# Side-chain recognition between a nanobody and an mRNA interferase

The target is an mRNA interferase from Verrucomicrobiota: MNPSVITKINSFEVWLADFGFIGKIRPVLILSIPQENDARNLVVVLPLTSQIRGLRGEVNIGKPKWLPKQSAVNIQGIASIDANKLVRKMGKLTDSQITNIKEKLCEYLSL

The starting design is a 125-residue nanobody: QVQLVESGGGSVQAGGSLRLSCAASGYTSDLYMVGWFRQAPGKEREGVAALYPKFGFPYYADSVKGRFTVSLDNAKNTVYLQMNSLKPEDTALYYCAALLREYDSGSPSESDFYWGQGTQVTVSA

This is the structural model for those sequences.
Amino acid sequence: MNPSVITKINSFEVWLADFGFIGKIRPVLILSIPQENDARNLVVVLPLTSQIRGLRGEVNIGKPKWLPKQSAVNIQGIASIDANKLVRKMGKLTDSQITNIKEKLCEYLSL
Amino acid sequence: QVQLVESGGGSVQAGGSLRLSCAASGYTSDLYMVGWFRQAPGKEREGVAALYPKFGFPYYADSVKGRFTVSLDNAKNTVYLQMNSLKPEDTALYYCAALLREYDSGSPSESDFYWGQGTQVTVSA
Repeated sequence: MNPSVITKINSFEVWLADFGFIGKIRPVLILSIPQENDARNLVVVLPLTSQIRGLRGEVNIGKPKWLPKQSAVNIQGIASIDANKLVRKMGKLTDSQITNIKEKLCEYLSL
Repeated sequence: QVQLVESGGGSVQAGGSLRLSCAASGYTSDLYMVGWFRQAPGKEREGVAALYPKFGFPYYADSVKGRFTVSLDNAKNTVYLQMNSLKPEDTALYYCAALLREYDSGSPSESDFYWGQGTQVTVSA
């Protein structure tokens, strides 16, 4: 594991991520934490969107103090990214939001 | 109506410095991104440097890292590009750009940006 990634990433935190293009610096929700002996140094994330459509695949999380706009978690955008793409922690979801996201993610993925 | 007015372009010799300014006005919502693009003759417009005011994260193209610094003066609504150690390859028309569109999963198109008129930077050998 890269020592710079050891700065404490936890599941269901929201981090600012750099996807390498102007206009693609955005918040992501952390789903997985890199572990020793992982096959890859990757983090599984759900991106956040402020362009809320109110349709299947979104989970509205309102406007926490640490976000600039009303936001939803975009389950359809599930992705893995290099942990080095994470810029800084922005905040963490509430327990009720975490429960809801876990439920909707399982429903969406048929798990 | 968003208006972006660039200034500070000019001609310098290689190794020199210039500071570009972009006065921004006419917006009532928070900026998602404000920054600089450039277009050299015969090339496509490319992103150079940008700030995300609510996130505080600067972006720099690899070709300018360590030489250029983008900054924002909130009191003046002015974004700056400090260009040091200029090279002939930095010769281009420099555009100020702003994006009010909120973060989303997709890439923004050129029509999502507000653009200034451009200011010319010419770096001679």

Both chains are numbered sequentially, without antibody conventions. Structures and outcomes alike are computed rather than measured, each change in binding being a model's assessment of the predicted interface.

The nanobody sits across target strands and their adjoining loops. Its Met33, Phe37, Ala50 and Tyr59 surround target Ile22. In CDR2, Phe55 and Phe57 cover a largely hydrophobic patch around target Leu16, while CDR3 hydrogen-bonds to target Arg26, Thr49, Ser50, Ser71 and Asn74. This design is the first parent sequence against which variants are compared.

1. The first variant combines Tyr52→Phe and Phe57→Val in CDR2 with Arg101→Ser and Glu102→Tyr in CDR3. Tyr52 hydrogen-bonds to the target's Gly23 backbone, Phe57 covers its Leu16, Asp18, Ile25 and Val87, Arg101 grazes its Gln51, and Glu102 meets its Ser50 and Lys69. Predicted affinity falls sharply. No reliable pose emerges, and although the lost hydroxyl and lost ring are plausible causes, no substitution can be singled out.

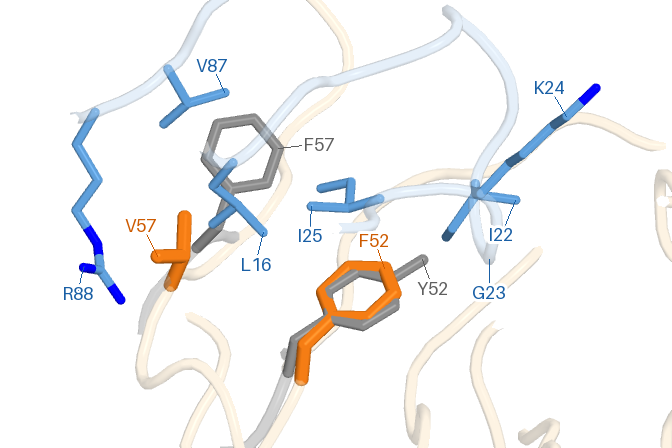
Phe57→Val and Tyr52→Phe near target Leu16, Gly23, Ile25 and Val87, with old side chains gray, new ones orange and target residues blue. Here and below, any dashes link polar atoms that lie close in one sampled model; the discussion ignores those that don't recur across predictions.

2. Glu102→Lys reverses the charge of a residue that hydrogen-bonds to target Ser50 and rests against target Lys69. Predicted binding is weaker. The model cannot place this variant with confidence, but repulsion between the neighboring lysines is a reasonable inference.

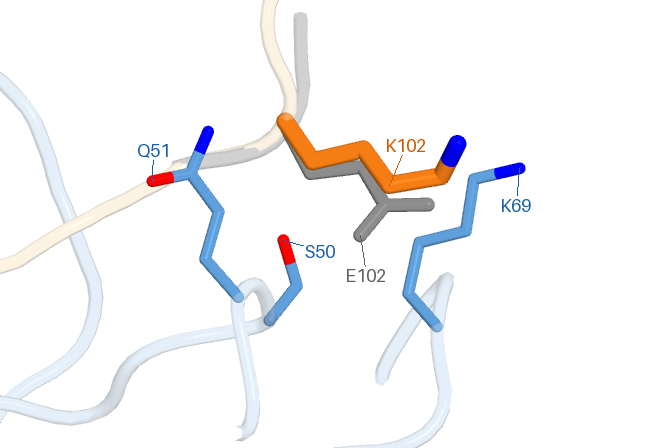
Glu102→Lys beside target Ser50, Gln51 and Lys69.

3. Phe55→Ile, Asp104→Thr and Gly106→Trp come together. Phe55 lies against target Leu16, Pro27, Pro68 and Met90; Asp104 hydrogen-bonds to target Arg26 and Thr49; Gly106 skims the same arginine. The predicted effect is strongly negative, and the pose becomes uncertain. Reduced hydrophobic cover or crowding by tryptophan could each contribute.

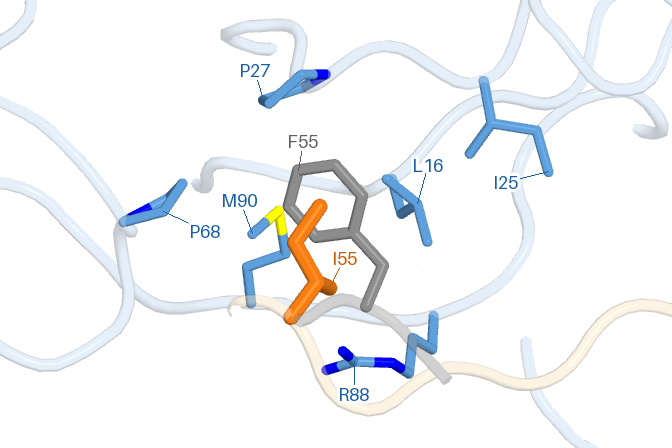
Phe55→Ile among target Leu16, Pro27, Pro68 and Met90.

4. Tyr52→Met replaces the CDR2 ring that contacts target Ile25 and hydrogen-bonds to the backbone of target Gly23. The variant scores far below the parent sequence and has no dependable pose. Methionine is flexible and lacks a hydrogen-bond donor in its side chain, suggesting that hydrophobicity alone is insufficient here.

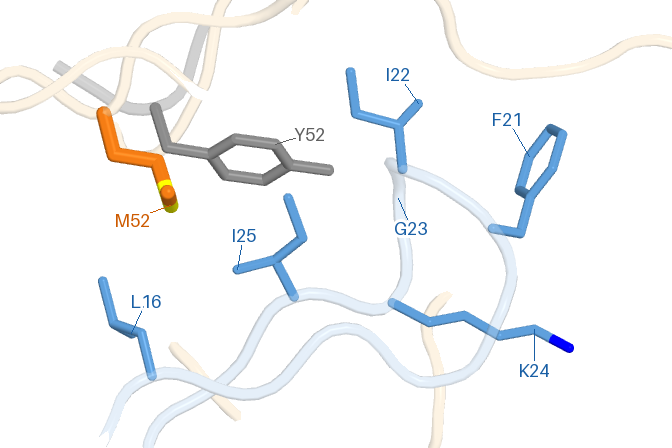
Tyr52→Met near target Gly23 and Ile25.

5. Ala50→Leu, Tyr103→Trp, Ser105→Phe and Pro108→Tyr all add bulk. The original residues touch, respectively, the target's Ile22, its Leu48–Ser50 stretch, its Arg26 and Asn74, and its Gly23. The variant is predicted to bind more weakly. Overfilling is possible, but without a trustworthy pose the cause remains open.

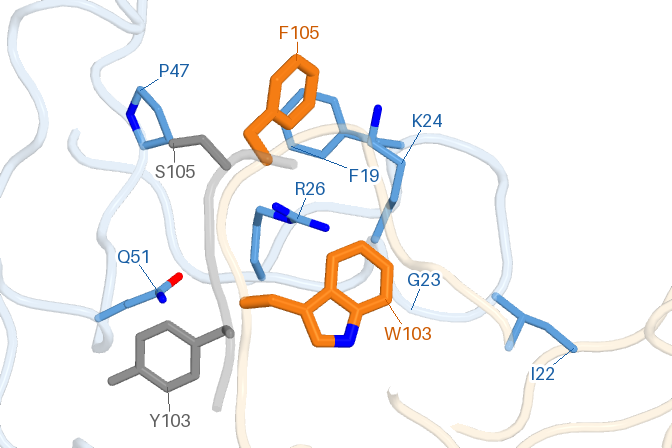
Tyr103→Trp and Ser105→Phe, laid onto the parent's pose, near target Arg26, Pro47 and Gln51.

6. Glu102→Ser shortens and neutralizes the CDR3 residue beside target Ser50 and Lys69. Predicted affinity rises, and this variant becomes the parent sequence. Serine keeps the Lys69 contact without the Ser50 hydrogen bond, while binder Tyr52 settles against target Gly23. Since serine surpasses both glutamate and lysine, a small neutral residue may fit better than a long one of either charge.

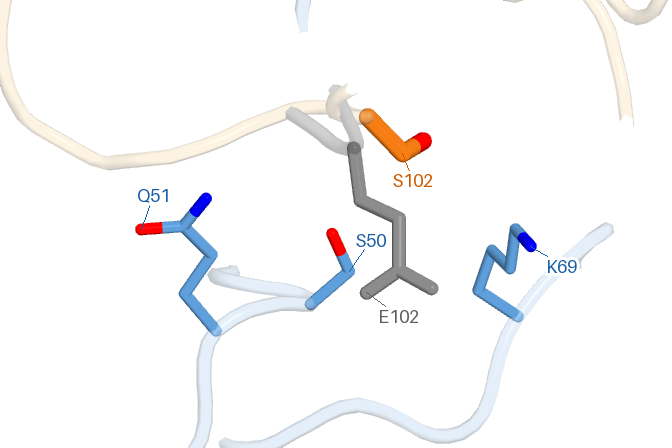
Glu102→Ser beside target Ser50, Gln51 and Lys69.

7. Ser105→Asp adds charge to a CDR3 residue that hydrogen-bonds to target Asn74 and, through its backbone, to target Arg26. Predicted binding is essentially unchanged, so the parent stays. Aspartate preserves both bonds and lies closer against Asn74, apparently doing much the same job as serine.

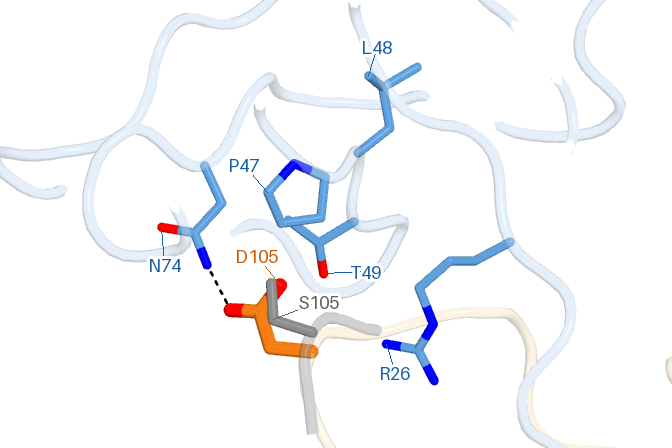
Ser105→Asp near target Arg26 and Asn74.

8. Phe57→Tyr adds a hydroxyl to the ring resting on target Leu16, Ile25 and Val87. The predicted effect is positive, and the substitution is kept. Tyrosine retains those contacts and hydrogen-bonds to target Asp18; the backbone of binder Ser102 also bonds to target Gln51. The likely advantage is a polar tip matched to the acidic rim of a hydrophobic patch.

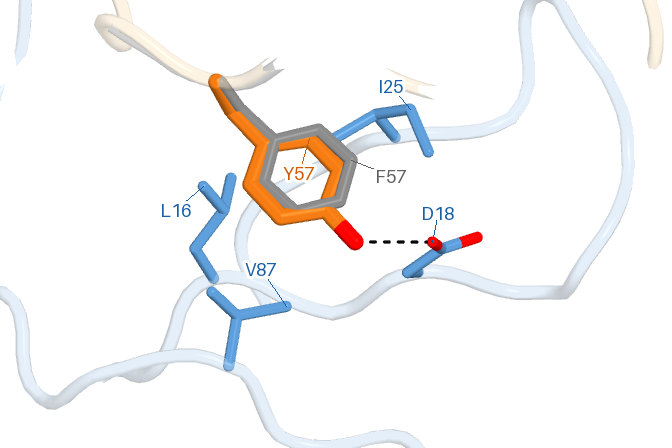
Phe57→Tyr with target Leu16, Asp18, Ile25 and Val87.

9. Lys54→Glu in CDR2 accompanies Asp104→Ser, Ser105→Asp and Pro108→Ile in CDR3. The outgoing residues contact, in order, the target's Pro68, its Arg26, Thr49 and Gln51, its Arg26 and Asn74, and its Gly23. The variant scores above the parent sequence and replaces it. Glu54 forms a salt bridge with target Lys69, Ser104 gives up the Thr49 hydrogen bond, Asp105 reaches target Pro47 and Thr49, and Ile108 only brushes Gly23. Binder Phe113 also joins the cluster around target Ile22. Charge complementarity may help, but the gain belongs to the set.

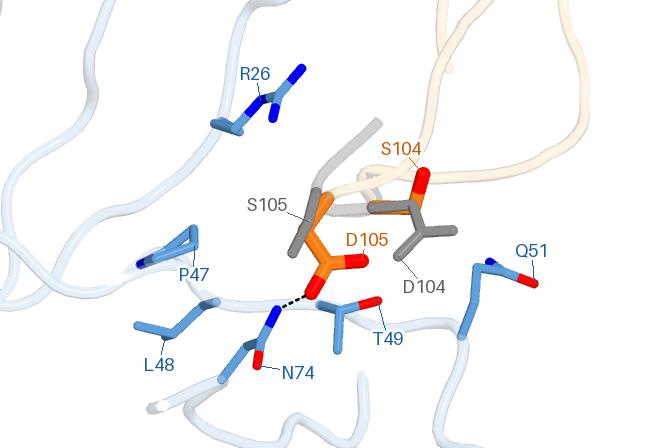
Ser105→Asp and Asp104→Ser near target Arg26, Pro47, Thr49, Gln51 and Asn74.

10. Tyr57→Ile is combined with Leu99→Trp and Phe113→Met in CDR3. Tyr57 spans the target's Leu16 patch and bonds to its Asp18, Leu99 grazes its Gly23, and Phe113 touches its Ile22. Predicted binding is much weaker. Ile57 keeps only target Leu16 and Ile25, neither Trp99 nor Met113 makes steady contact, and binder Tyr59 loses target Gly20. These losses probably act together.

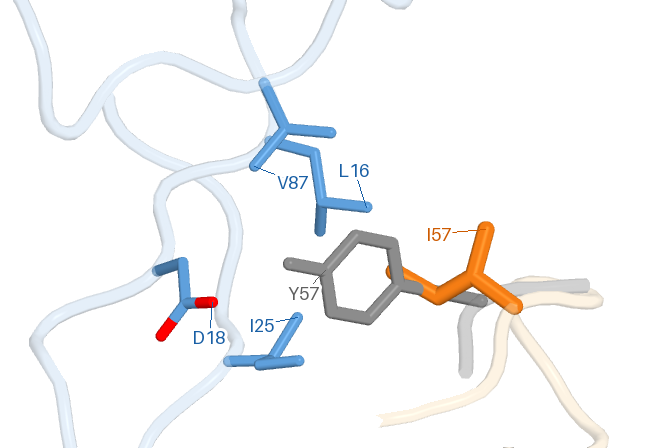
Tyr57→Ile with target Leu16, Asp18, Ile25 and Val87.

11. Met33→Ala trims a CDR1 side chain lying against target Ile22. The variant scores level with the parent and is set aside. Alanine scarcely reaches Ile22, but binder Tyr32 gains a hydrogen bond to the target's Gly23 backbone and Ile108 moves against that glycine, perhaps compensating.

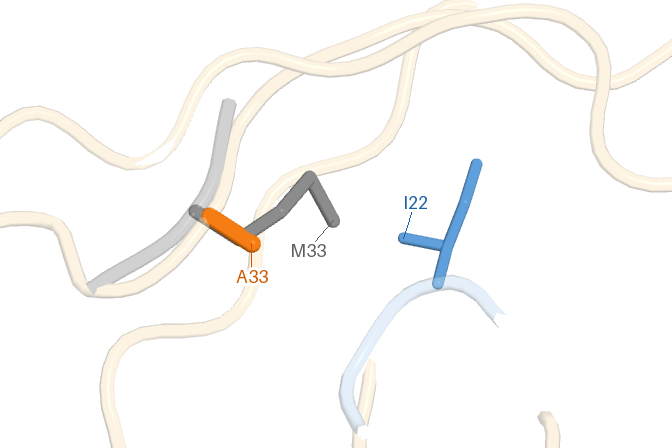
Met33→Ala beside target Ile22.

12. Met33→Ala returns with Val34→Ile and Tyr52→His. Met33 touches target Ile22, Val34 has no steady target contact, and Tyr52 engages target Gly23 and Ile25. This variant is predicted to bind more tightly, and all three substitutions are carried forward. Histidine preserves the Gly23 hydrogen bond and Ile25 contact, consistent with a preference for a hydrogen-bonding ring. Ile34 stays off the target, binder Tyr32 again engages Gly23, and Tyr59 meets target Phe21. Because Ala33 alone was neutral, the gain presumably involves His52, Ile34 or their interplay with it.

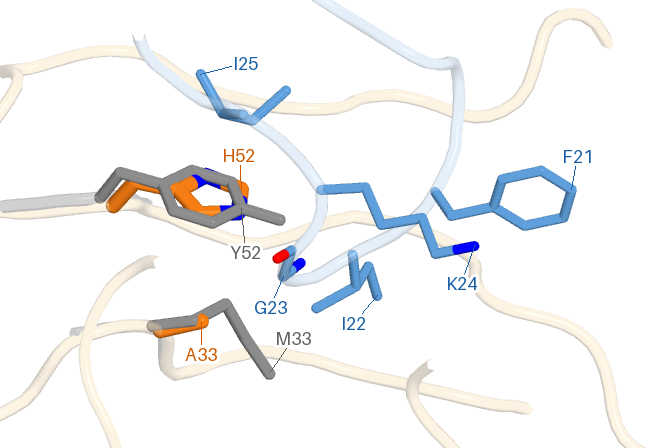
Tyr52→His and Met33→Ala along target residues Phe21 to Ile25.

13. Arg101→Lys exchanges basic side chains against target Gln51. Predicted affinity holds steady, and arginine is retained. Lysine makes the same contact, so the guanidinium group seems to offer nothing special.

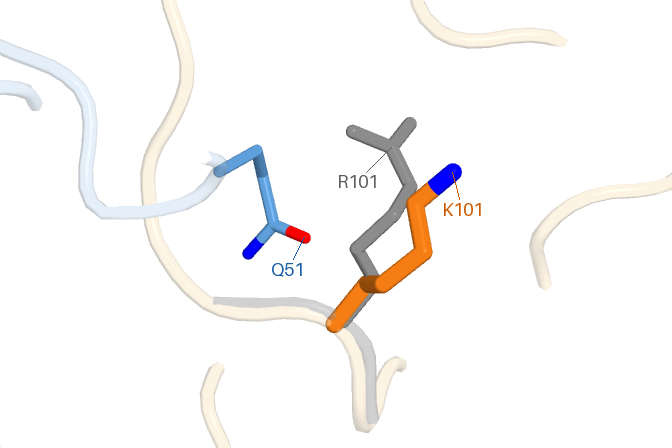
Arg101→Lys beside target Gln51.

14. Ala50→Leu, now alone, enlarges a CDR2 residue that touches target Ile22. Predicted affinity falls steeply. Leucine makes no steady target contact, and the hydrogen bonds from binder His52 to target Gly23 and from Ser102 to target Gln51 disappear. The space probably cannot take a larger side chain without displacing the target loop, which may also bear on variant 5.

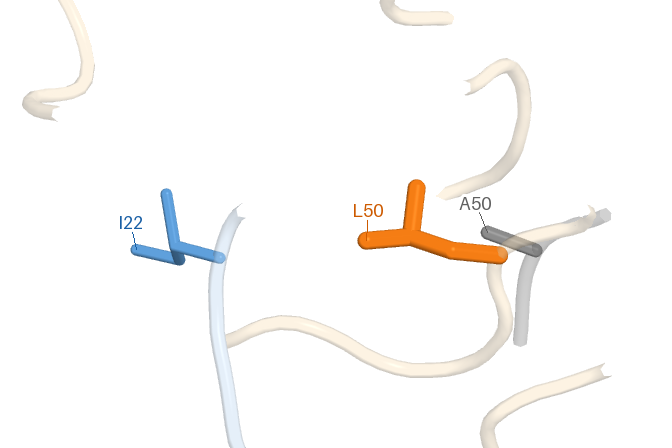
Ala50→Leu beside target Ile22.

15. Tyr32→Ser removes a CDR1 ring from a residue that hydrogen-bonds to the target backbone at Gly23 and Ile25. The predicted effect is neutral, and the parent stands. Serine makes no steady contact, and the salt bridge from binder Glu54 to target Lys69 lapses, while Ser102 gains a hydrogen bond to target Ser50. The contacts do not readily explain why these losses cost so little.

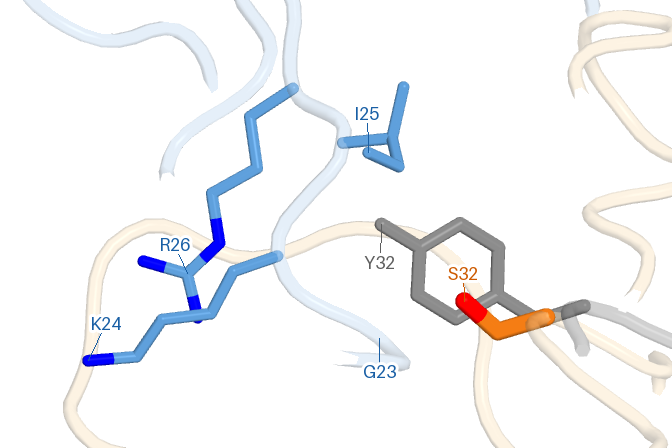
Tyr32→Ser near target Gly23 and Ile25.

16. Tyr103→Lys replaces the CDR3 residue that lies among target Pro27, Thr49, Ser50, Pro68 and Lys69 and hydrogen-bonds to Ser50, Lys69 and Ser71. The variant scores below the parent sequence. Lys103 makes only a backbone hydrogen bond to target Arg26, and binder Arg101 and Ser102 lose their links to target Gln51. A flexible cation probably cannot reproduce the ring's fit between the prolines.

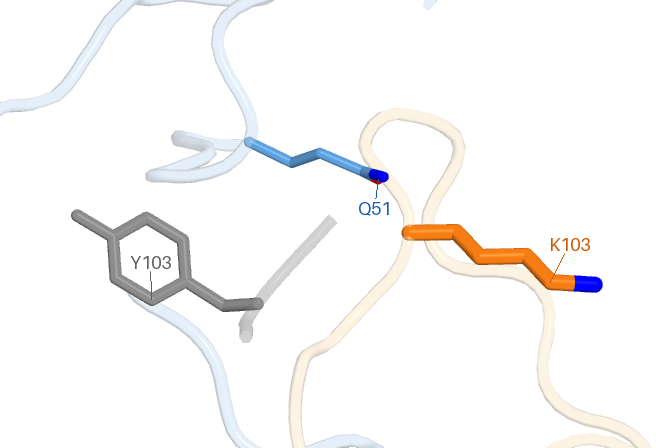
Tyr103→Lys near target Gln51, with the parent laid onto the variant's pose.

The best design overall is variant 12, which has a confidently modelled interface and is predicted to bind far more tightly than the starting design. It carries Met33→Ala, Val34→Ile, Tyr52→His, Lys54→Glu, Phe57→Tyr, Glu102→Ser, Asp104→Ser, Ser105→Asp and Pro108→Ile.

Its sequence is: QVQLVESGGGSVQAGGSLRLSCAASGYTSDLYAIGWFRQAPGKEREGVAALHPEFGYPYYADSVKGRFTVSLDNAKNTVYLQMNSLKPEDTALYYCAALLRSYSDGSISESDFYWGQGTQVTVSA

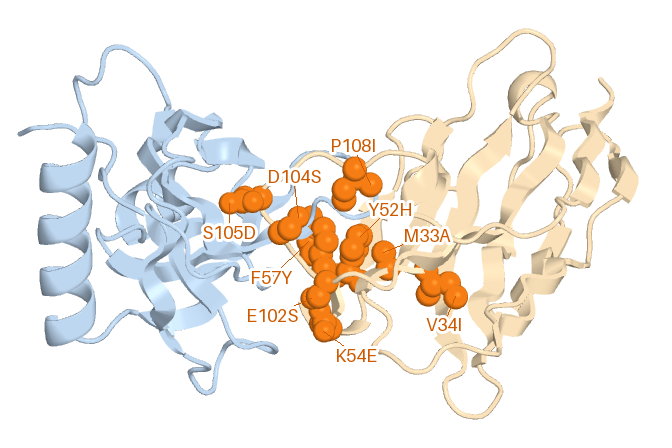
The final complex, with the target pale blue, the binder pale orange and side chains that differ from the start as orange spheres.

Against this target, the predictions favor aromatic rings with well-placed polar groups. Binder position 57 suits tyrosine, which covers the target's Leu16 patch and reaches its Asp18, alongside Phe55, which was never varied alone. Position 52 suits a ring able to hydrogen-bond to the target's Gly23 backbone, and position 103 suits tyrosine between target Pro27 and Pro68. Small residues are favored at position 50, where alanine leaves room for target Ile22, and at 102, where serine adjoins target Lys69. Glutamate at 54 complements that lysine, though its own benefit is unproven. Positions 32, 33, 101 and 105 tolerate the single substitutions tried. The predictions argue against bulk at 50, methionine at 52, and lysine at 102 or 103.